Interviewer: The target is Extracellular solute-binding protein, family 3, from Alphaproteobacteria: MKPLILYSLIAFFATTVAASTRPTITFTFYHYPPDIRVVDGKPTGRYIDQLNAVADTAGYDVRWMASTIDEEADMLNEGRRAICSTGRMPTPERAEKWAFLPYLFDVVPGDIVLTLPRYLDRLRAHGNIVSLAKDSTMIGTLLESGIYGEKVDTIIRSNPSWILRTGKTDFQLMSMVLAGRAHYTIVPKDQWEEAKRVIPGTSTLVALENYGAHPDYPIYIACSKGVPKETLRALADAMAQHGFPPGTLADH

The starting minibinder is: MSNIHELILKIARKADKYEKAGYTQSEIVEIAKKKLRKMIKETKDPKLKKNLKILLKYAFYFIIRPYY

The two are predicted to dock like this:
Amino acid sequence: MKPLILYSLIAFFATTVAASTRPTITFTFYHYPPDIRVVDGKPTGRYIDQLNAVADTAGYDVRWMASTIDEEADMLNEGRRAICSTGRMPTPERAEKWAFLPYLFDVVPGDIVLTLPRYLDRLRAHGNIVSLAKDSTMIGTLLESGIYGEKVDTIIRSNPSWILRTGKTDFQLMSMVLAGRAHYTIVPKDQWEEAKRVIPGTSTLVALENYGAHPDYPIYIACSKGVPKETLRALADAMAQHGFPPGTLADH
Amino acid sequence: MSNIHELILKIARKADKYEKAGYTQSEIVEIAKKKLRKMIKETKDPKLKKNLKILLKYAFYFIIRPYY
Repeated sequence: MKPLILYSLIAFFATTVAASTRPTITFTFYHYPPDIRVVDGKPTGRYIDQLNAVADTAGYDVRWMASTIDEEADMLNEGRRAICSTGRMPTPERAEKWAFLPYLFDVVPGDIVLTLPRYLDRLRAHGNIVSLAKDSTMIGTLLESGIYGEKVDTIIRSNPSWILRTGKTDFQLMSMVLAGRAHYTIVPKDQWEEAKRVIPGTSTLVALENYGAHPDYPIYIACSKGVPKETLRALADAMAQHGFPPGTLADH
Repeated sequence: MSNIHELILKIARKADKYEKAGYTQSEIVEIAKKKLRKMIKETKDPKLKKNLKILLKYAFYFIIRPYY
């Protein structure tokens, strides 16, 4: 009698814990400091903390899955696997394929133009990035796959020899200017602030703000179509409870 | 030489070659870290050693592509 009762009590406790009070949702991540960092093999940072809290409020445990940017996009496009991203800029094409939660997740700081002090007056004489990018005497260095706004992107598409597109990271671009291989670059402001904290000599660069570089842009949580609608609704309601503002993408 | 930005650009060019050869970004970061640890042990120039330690700490900032 006691062994049977004891096994029932143990099974009851194990069942209540193991039966899990909560379902799981998968979020993909990739390294993007400081908001997404990998520490001891797991993601950390502001975005990770926020999404853990949102999922907890929605009644979900989070499974964090490391991916590349391309692997994440492929899973979002295919829709068979239920995953959510840490944030994506919405476009009409993406909104046809992906389920965007209708709350603004973050506003990513826009771009600034960086140069050396000795070139500052030459850049100021242009007054804006579009005029500067047309100047064949000023070598710019930009990301291989970067997007810089309609007018600058139009100049880039003509493949001018004075705009280098070989850099793959914002830190490489800043180093190219500091090493004297280019006169200027365009980087996100938050990458400029991080470089000043961690890489010696980057504070030598001078910034031109309000120079017509790409403005701040919104990002939203995007999920694959394989995520159940009730899960999307629970995540959206939790985002509202955490004070995320309604987005302008709200009714698709 | 001991210019940290020239070192960053050298590492970045090598990382690009490894990537084109099919290595993952994580594998490239670990290769770069191993090479940096060896250089730190072998160098006697204090300025170069300091710069190499910074590069070891932040290797993934100039190898791992940011999301855009």

Designer: All structures and binding changes here are computed predictions, not measurements.

Interviewer: Do threonine in place of the binder's Glu6 and serine in place of Pro66 give the target a stronger partner than the starting design?

Designer: Yes, a stronger predicted partner, and this mutant becomes the incumbent. Pro66, in the binder's final loop, rests against the target's Tyr32 and Thr169. Serine keeps the Thr169 contact, hydrogen-bonds to target Asp170 and pairs its backbone with that of target Lys168. It offers a hydroxyl and a backbone NH, which proline lacks. That may outweigh losing Glu6's salt bridge to target Arg181, though neither edit is isolated.

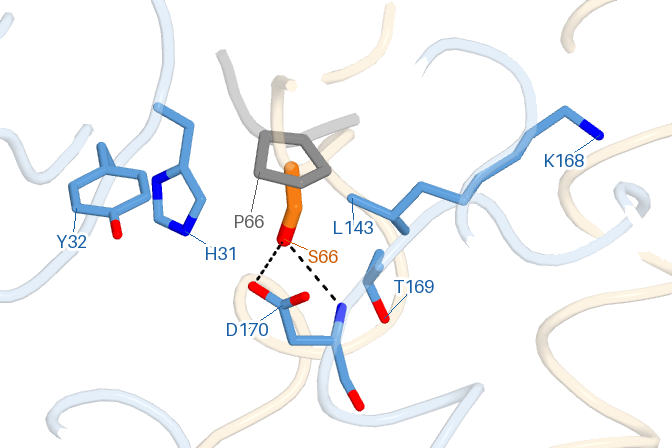
Serine (orange) in place of Pro66 (gray), with target residues including Tyr32, Lys168, Thr169 and Asp170 in blue. In every panel, a dashed line is a polar contact in that particular model; only those that persist from model to model count as bonds in the text.

Interviewer: What would you expect glutamine in place of Ser26 and arginine in place of Tyr68 to do to binding?

Designer: They are predicted to strengthen it, and both carry forward. Tyr68 only grazes the target, whereas arginine forms salt bridges with its Asp111 and Asp170, lies against Tyr148 and Pro188, and hydrogen-bonds to the Ile186 backbone. A long, positive side chain suits this acidic site. Binder position 26 makes little contact either way, so arginine is the likelier contributor.

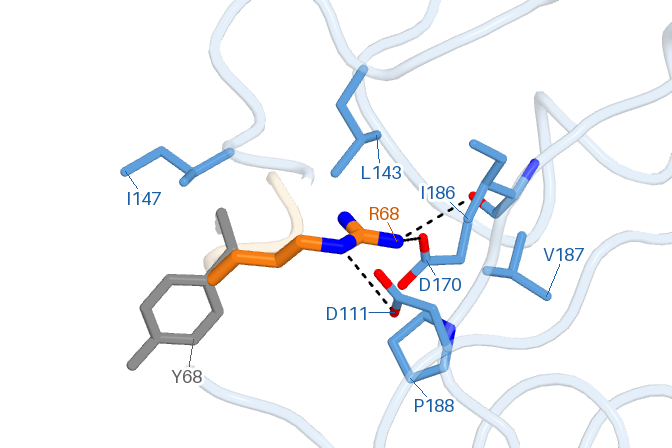
Arginine in place of Tyr68, with target Asp111, Asp170, Ile186 and Pro188.

Interviewer: How does a mutant with leucine in place of Ile8 and lysine in place of Ala12 rank against the incumbent?

Designer: Far below it, with no reliable bound arrangement predicted. In the incumbent's first helix, Ile8 meets target Ser175 and Ala12 meets target Gln172. Lysine may be too long for alanine's space, or leucine's different branching may fit poorly, but there are no trustworthy new contacts to settle it.

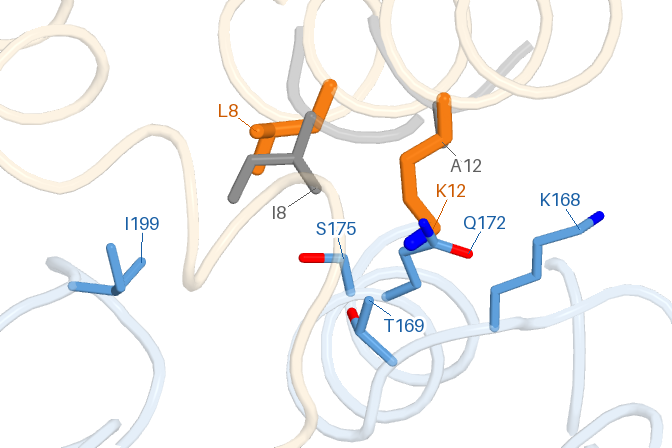
Leucine in place of Ile8 and lysine in place of Ala12, overlaid on the incumbent's pose beside target Gln172 and Ser175.

Interviewer: Any binding benefit from glutamine in place of His5 and tyrosine in place of Ile64?

Designer: None. The pair is a large predicted liability, and the binder cannot be placed with confidence. In the incumbent, His5 nestles against the target's Ser175 and Leu178, hydrogen-bonding to Ser175 and the Pro200 backbone, while Ile64 touches target His31. Flexible glutamine may not reproduce the ring's geometry, though tyrosine's bulk could also be responsible.

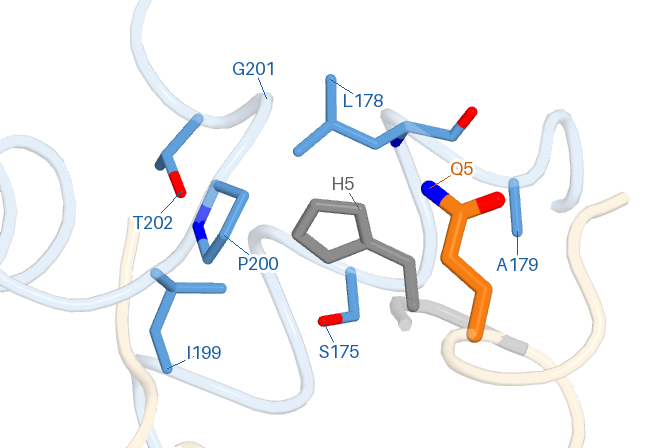
Glutamine in place of His5, overlaid on the incumbent's pose beside target Ser175, Leu178 and Pro200.

Interviewer: How do valine in place of Ile4 and alanine in place of Tyr61 affect the bound state?

Designer: The modelled bound state is destabilised. Ala61, in the third helix, keeps a backbone hydrogen bond to target Thr169 and contact with Phe171, but loses tyrosine's packing and hydrogen bond with target Glu194. Val4 still reaches the target's Pro200 but not Ile199. Both edits shorten a contacting side chain, so either could contribute.

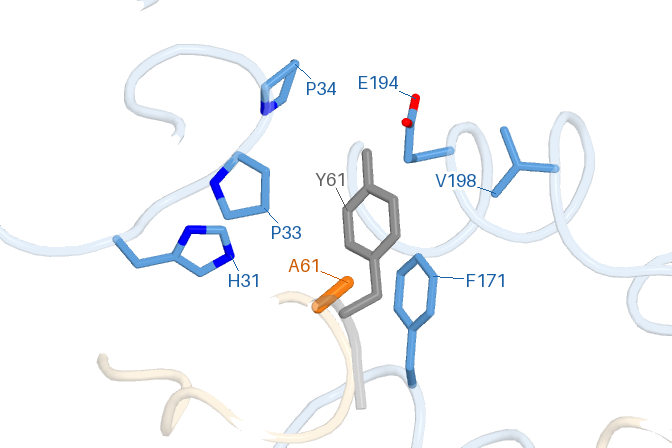
Alanine in place of Tyr61, with target Pro33, Phe171, Glu194 and Val198.

Interviewer: Does glutamate in place of His5, alone, make a stronger partner?

Designer: No, a far weaker one in the prediction, without a dependable docked position. This time the loss belongs to position 5. Histidine can donate a hydrogen bond to a backbone carbonyl such as that of target Pro200. Charged glutamate cannot, and it probably sits poorly beside the target's nonpolar Leu178.

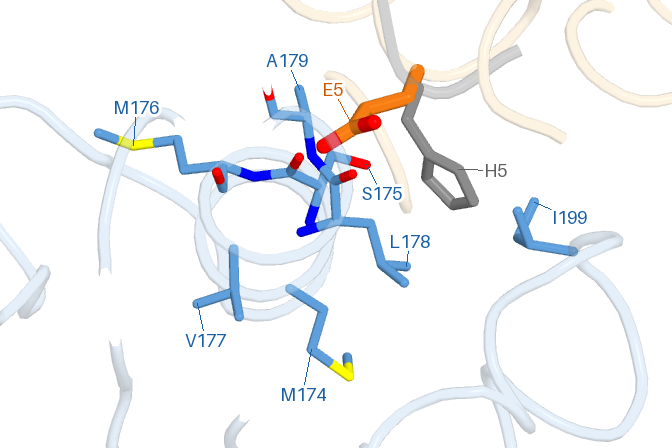
Glutamate in place of His5, overlaid on the incumbent's pose beside target Ser175, Leu178 and Ile199.

Interviewer: What should glutamate in place of Leu9 and phenylalanine in place of Tyr67 do to binding strength?

Designer: They are expected to weaken it greatly. Leu9 lies across the target's Ser175, Met176 and Arg181. Glutamate trades that packing for a salt bridge to Arg181, and binder Phe62 loses its backbone hydrogen bond to target Gln172. Phe67 keeps tyrosine's contact with target Ile69, so I suspect the main cost is replacing a nonpolar patch with a charge.

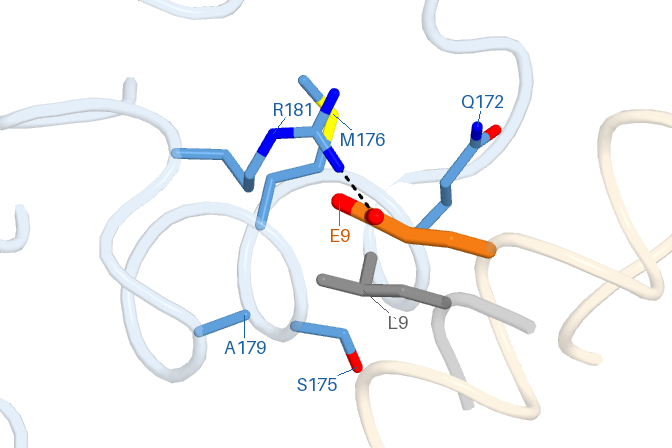
Glutamate in place of Leu9, with target Ser175, Met176 and Arg181.

Interviewer: Where does the mutant with methionine in place of His5 and valine in place of Tyr58 rank?

Designer: Far below the incumbent in predicted binding. Methionine touches the target's Ser175, Leu178, Ile199 and Gly201 but makes none of histidine's hydrogen bonds. Val58 retains contact with target Val198 and adds Ile199. The extra packing apparently cannot replace the polar bonds, although losing the tyrosine ring may matter too.

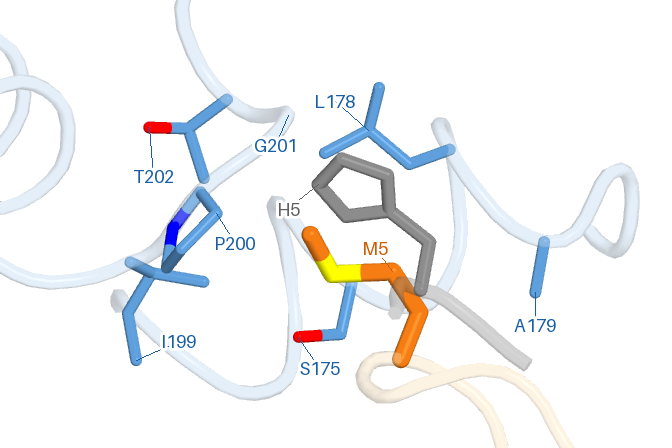
Methionine in place of His5, with target Ser175, Leu178, Ile199 and Gly201.

Interviewer: Any benefit from threonine in place of Phe62?

Designer: None, it's a predicted liability. The backbone hydrogen bond to target Gln172 survives, and binder Ile8 even gains contact with that residue, so the contacts don't explain the loss. Threonine is smaller and less suited to helices, which might unsettle the end of the third helix.

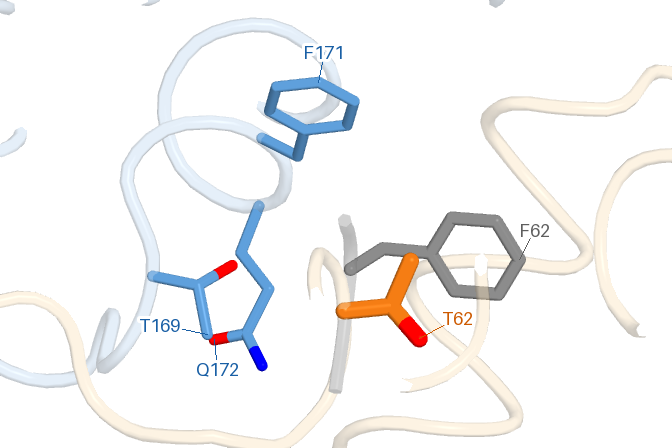
Threonine in place of Phe62, with target Thr169, Phe171 and Gln172.

Interviewer: How would you characterise the impact of glutamate in place of Phe60 on the bound state?

Designer: The computed bound state is stabilised, and this mutant becomes the incumbent. Phenylalanine leans on the target's Pro33 and Arg37. Glutamate instead meets Val38 and hydrogen-bonds to the Asp40 backbone, despite that residue's like charge. Elsewhere, binder Lys33 gains a salt bridge to Asp40, while the binder's Lys57 backbone and Tyr58 both engage target Arg37. The gain may come from this wider resettling along the target's strand.

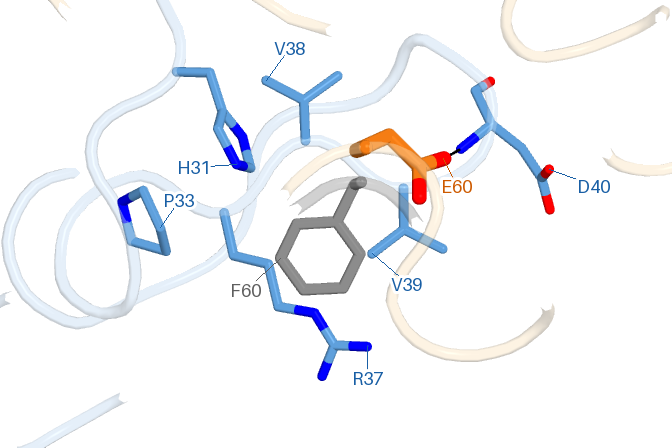
Glutamate in place of Phe60, with target Pro33, Arg37, Val38 and Asp40.

Interviewer: Does isoleucine in place of Arg65 give the target a stronger partner?

Designer: No, a roughly equivalent one by prediction, so the incumbent stays. Arg65 forms a salt bridge with target Glu144 but also lies against positive Lys168. Isoleucine keeps that packing and sheds both attraction and repulsion. Binder Glu19 gains a salt bridge to Lys168, while Ser66 loses a hydrogen bond to target Asp170. These changes plausibly cancel.

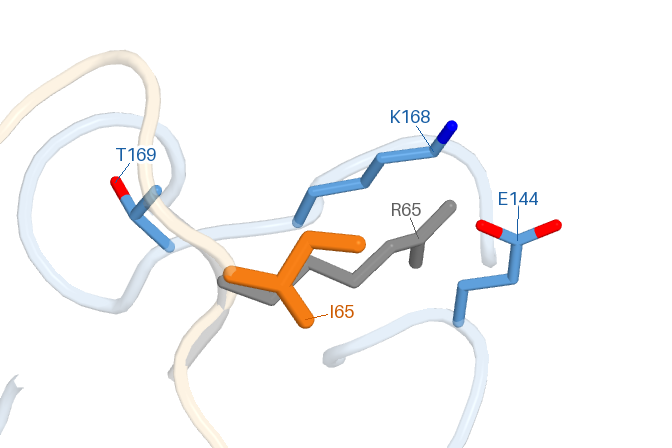
Isoleucine in place of Arg65, with target Glu144, Lys168 and Thr169.

Interviewer: What do you expect from valine in place of His5 and tyrosine in place of Phe62?

Designer: Much weaker predicted binding. Valine still touches the target's Ser175 and Leu178, but its side chain cannot hydrogen-bond. In this incumbent, Phe62 contacts target Phe171 and Ile199 and bonds through its backbone to Gln172, and tyrosine keeps only Phe171. Binder Lys33 also loses its salt bridge. An added hydroxyl may suit that nonpolar spot poorly, but the edits' effects cannot be separated.

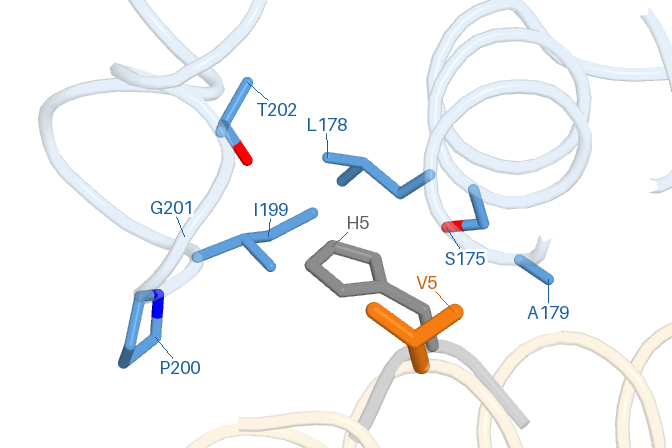
Valine in place of His5, with target Ser175, Leu178 and Pro200.

Interviewer: How would you rank leucine in place of Phe62 together with glutamine in place of Ile63?

Designer: Far below the incumbent, and the prediction finds no convincing way to dock it. Ile63 only brushes target Thr169, so suspicion falls on removing the Phe62 ring from target Phe171 and Ile199. Still, polar glutamine could disturb the binder's own fold.

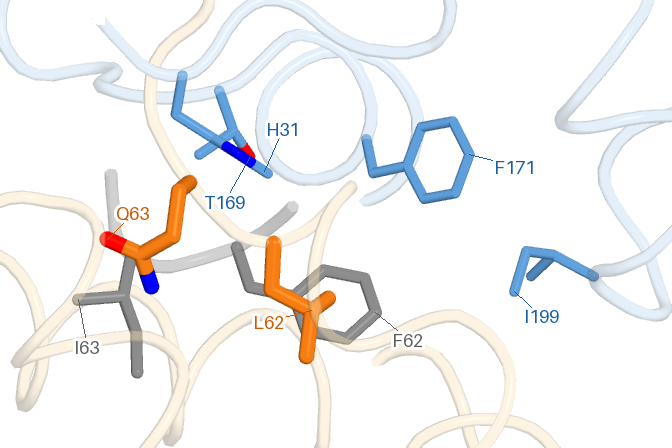
Leucine in place of Phe62 and glutamine in place of Ile63, with target His31, Thr169, Phe171 and Ile199.

Interviewer: Does binding benefit from threonine in place of Ile54?

Designer: No real benefit or harm is predicted, and the edit is not kept. Ile54 rests on target Pro200, while threonine merely skims Val198, Ile199 and Pro200. Binder Gln26 picks up contact with target Gly41. The nonpolar contact at position 54 seems dispensable.

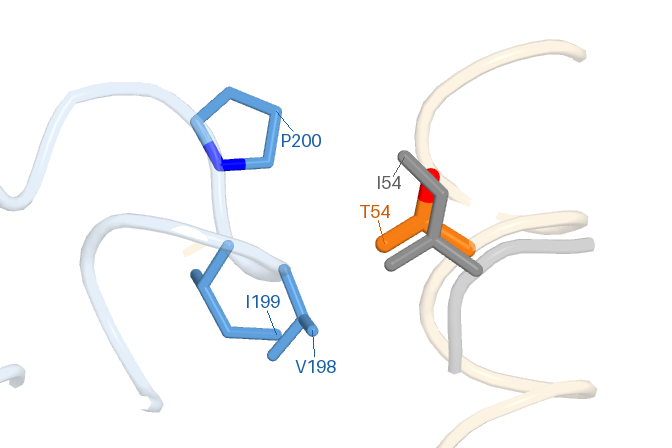
Threonine in place of Ile54, with target Val198, Ile199 and Pro200.

Interviewer: What happens to the bound state with serine in place of His5 and leucine in place of Tyr61?

Designer: It is predicted to be destabilised. Serine touches only target Ser175, without histidine's hydrogen bonds. Leucine keeps the target's Pro33, Phe171 and Thr169 but gives up His31, Arg37, Val198 and the hydrogen bond to Glu194. The binder's Lys33, Lys57 and Tyr58 also lose their links to target Asp40 and Arg37. Both replacements look too short to span their sites.

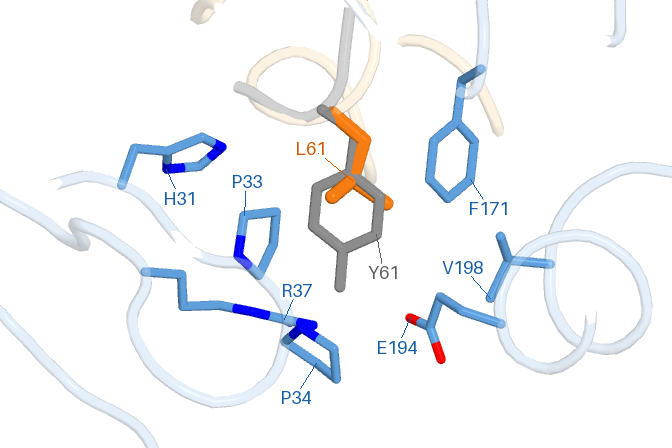
Leucine in place of Tyr61, with target His31, Pro33, Arg37, Phe171, Glu194 and Val198.

Interviewer: Do glutamate in place of Asp16 and asparagine in place of Ile64 make a stronger partner?

Designer: No, about an equal one as modelled, so neither carries forward. Glu16 preserves the salt bridge to target Lys168, though not the packing. Asn64 stays against target His31 but leaves Val38. Keeping the charge pair and the His31 contact may be enough.

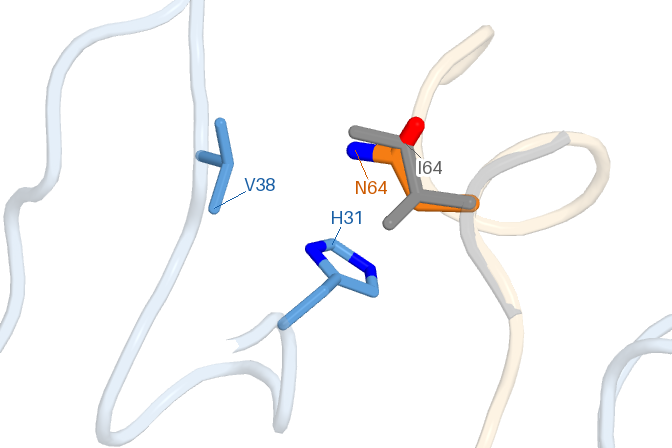
Asparagine in place of Ile64, with target His31 and Val38.

Interviewer: Which design is best overall?

Designer: The incumbent carrying Thr6, Gln26, Glu60, Ser66 and Arg68. It ranks far above the start in predicted binding, with a confidently modelled interface: MSNIHTLILKIARKADKYEKAGYTQQEIVEIAKKKLRKMIKETKDPKLKKNLKILLKYAEYFIIRSYR

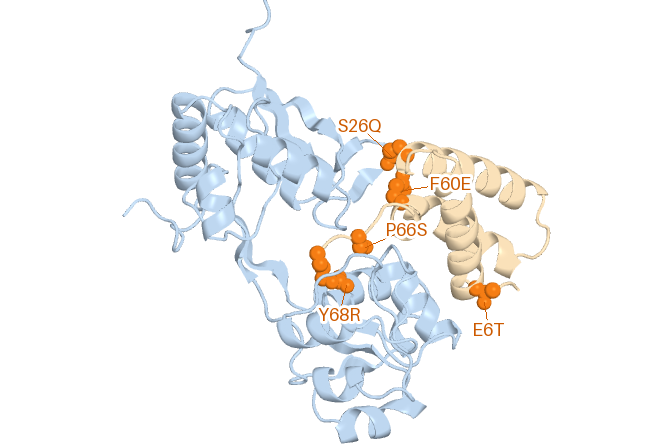
The final complex, with the target pale blue, the binder pale orange and side chains that differ from the start as orange spheres.

Interviewer: What does this target want from a binder?

Designer: On the first helix, the predictions favor histidine at position 5, hydrogen-bonding to target Ser175 and the Pro200 backbone. Every mutant replacing it fares worse, though only glutamate appears alone. Paired edits also suggest keeping Ile8, a small residue at 12 and nonpolar Leu9.

On the third helix, they favor Tyr61 reaching target Glu194, Phe62 against target Phe171 and Ile199, and glutamate at 60 bonding to the target's Asp40 backbone. In the final loop, they favor serine at 66 beside target Asp170 and arginine at 68 bridging Asp111 and Asp170, although each arrives with another edit.

Binder positions 16, 54, 64 and 65 tolerate the replacements tried. The predictions argue against acidic side chains at 5 and probably 9, against trading His5's hydrogen bonds for packing alone, and against shrinking the aromatic residues at 61 and 62.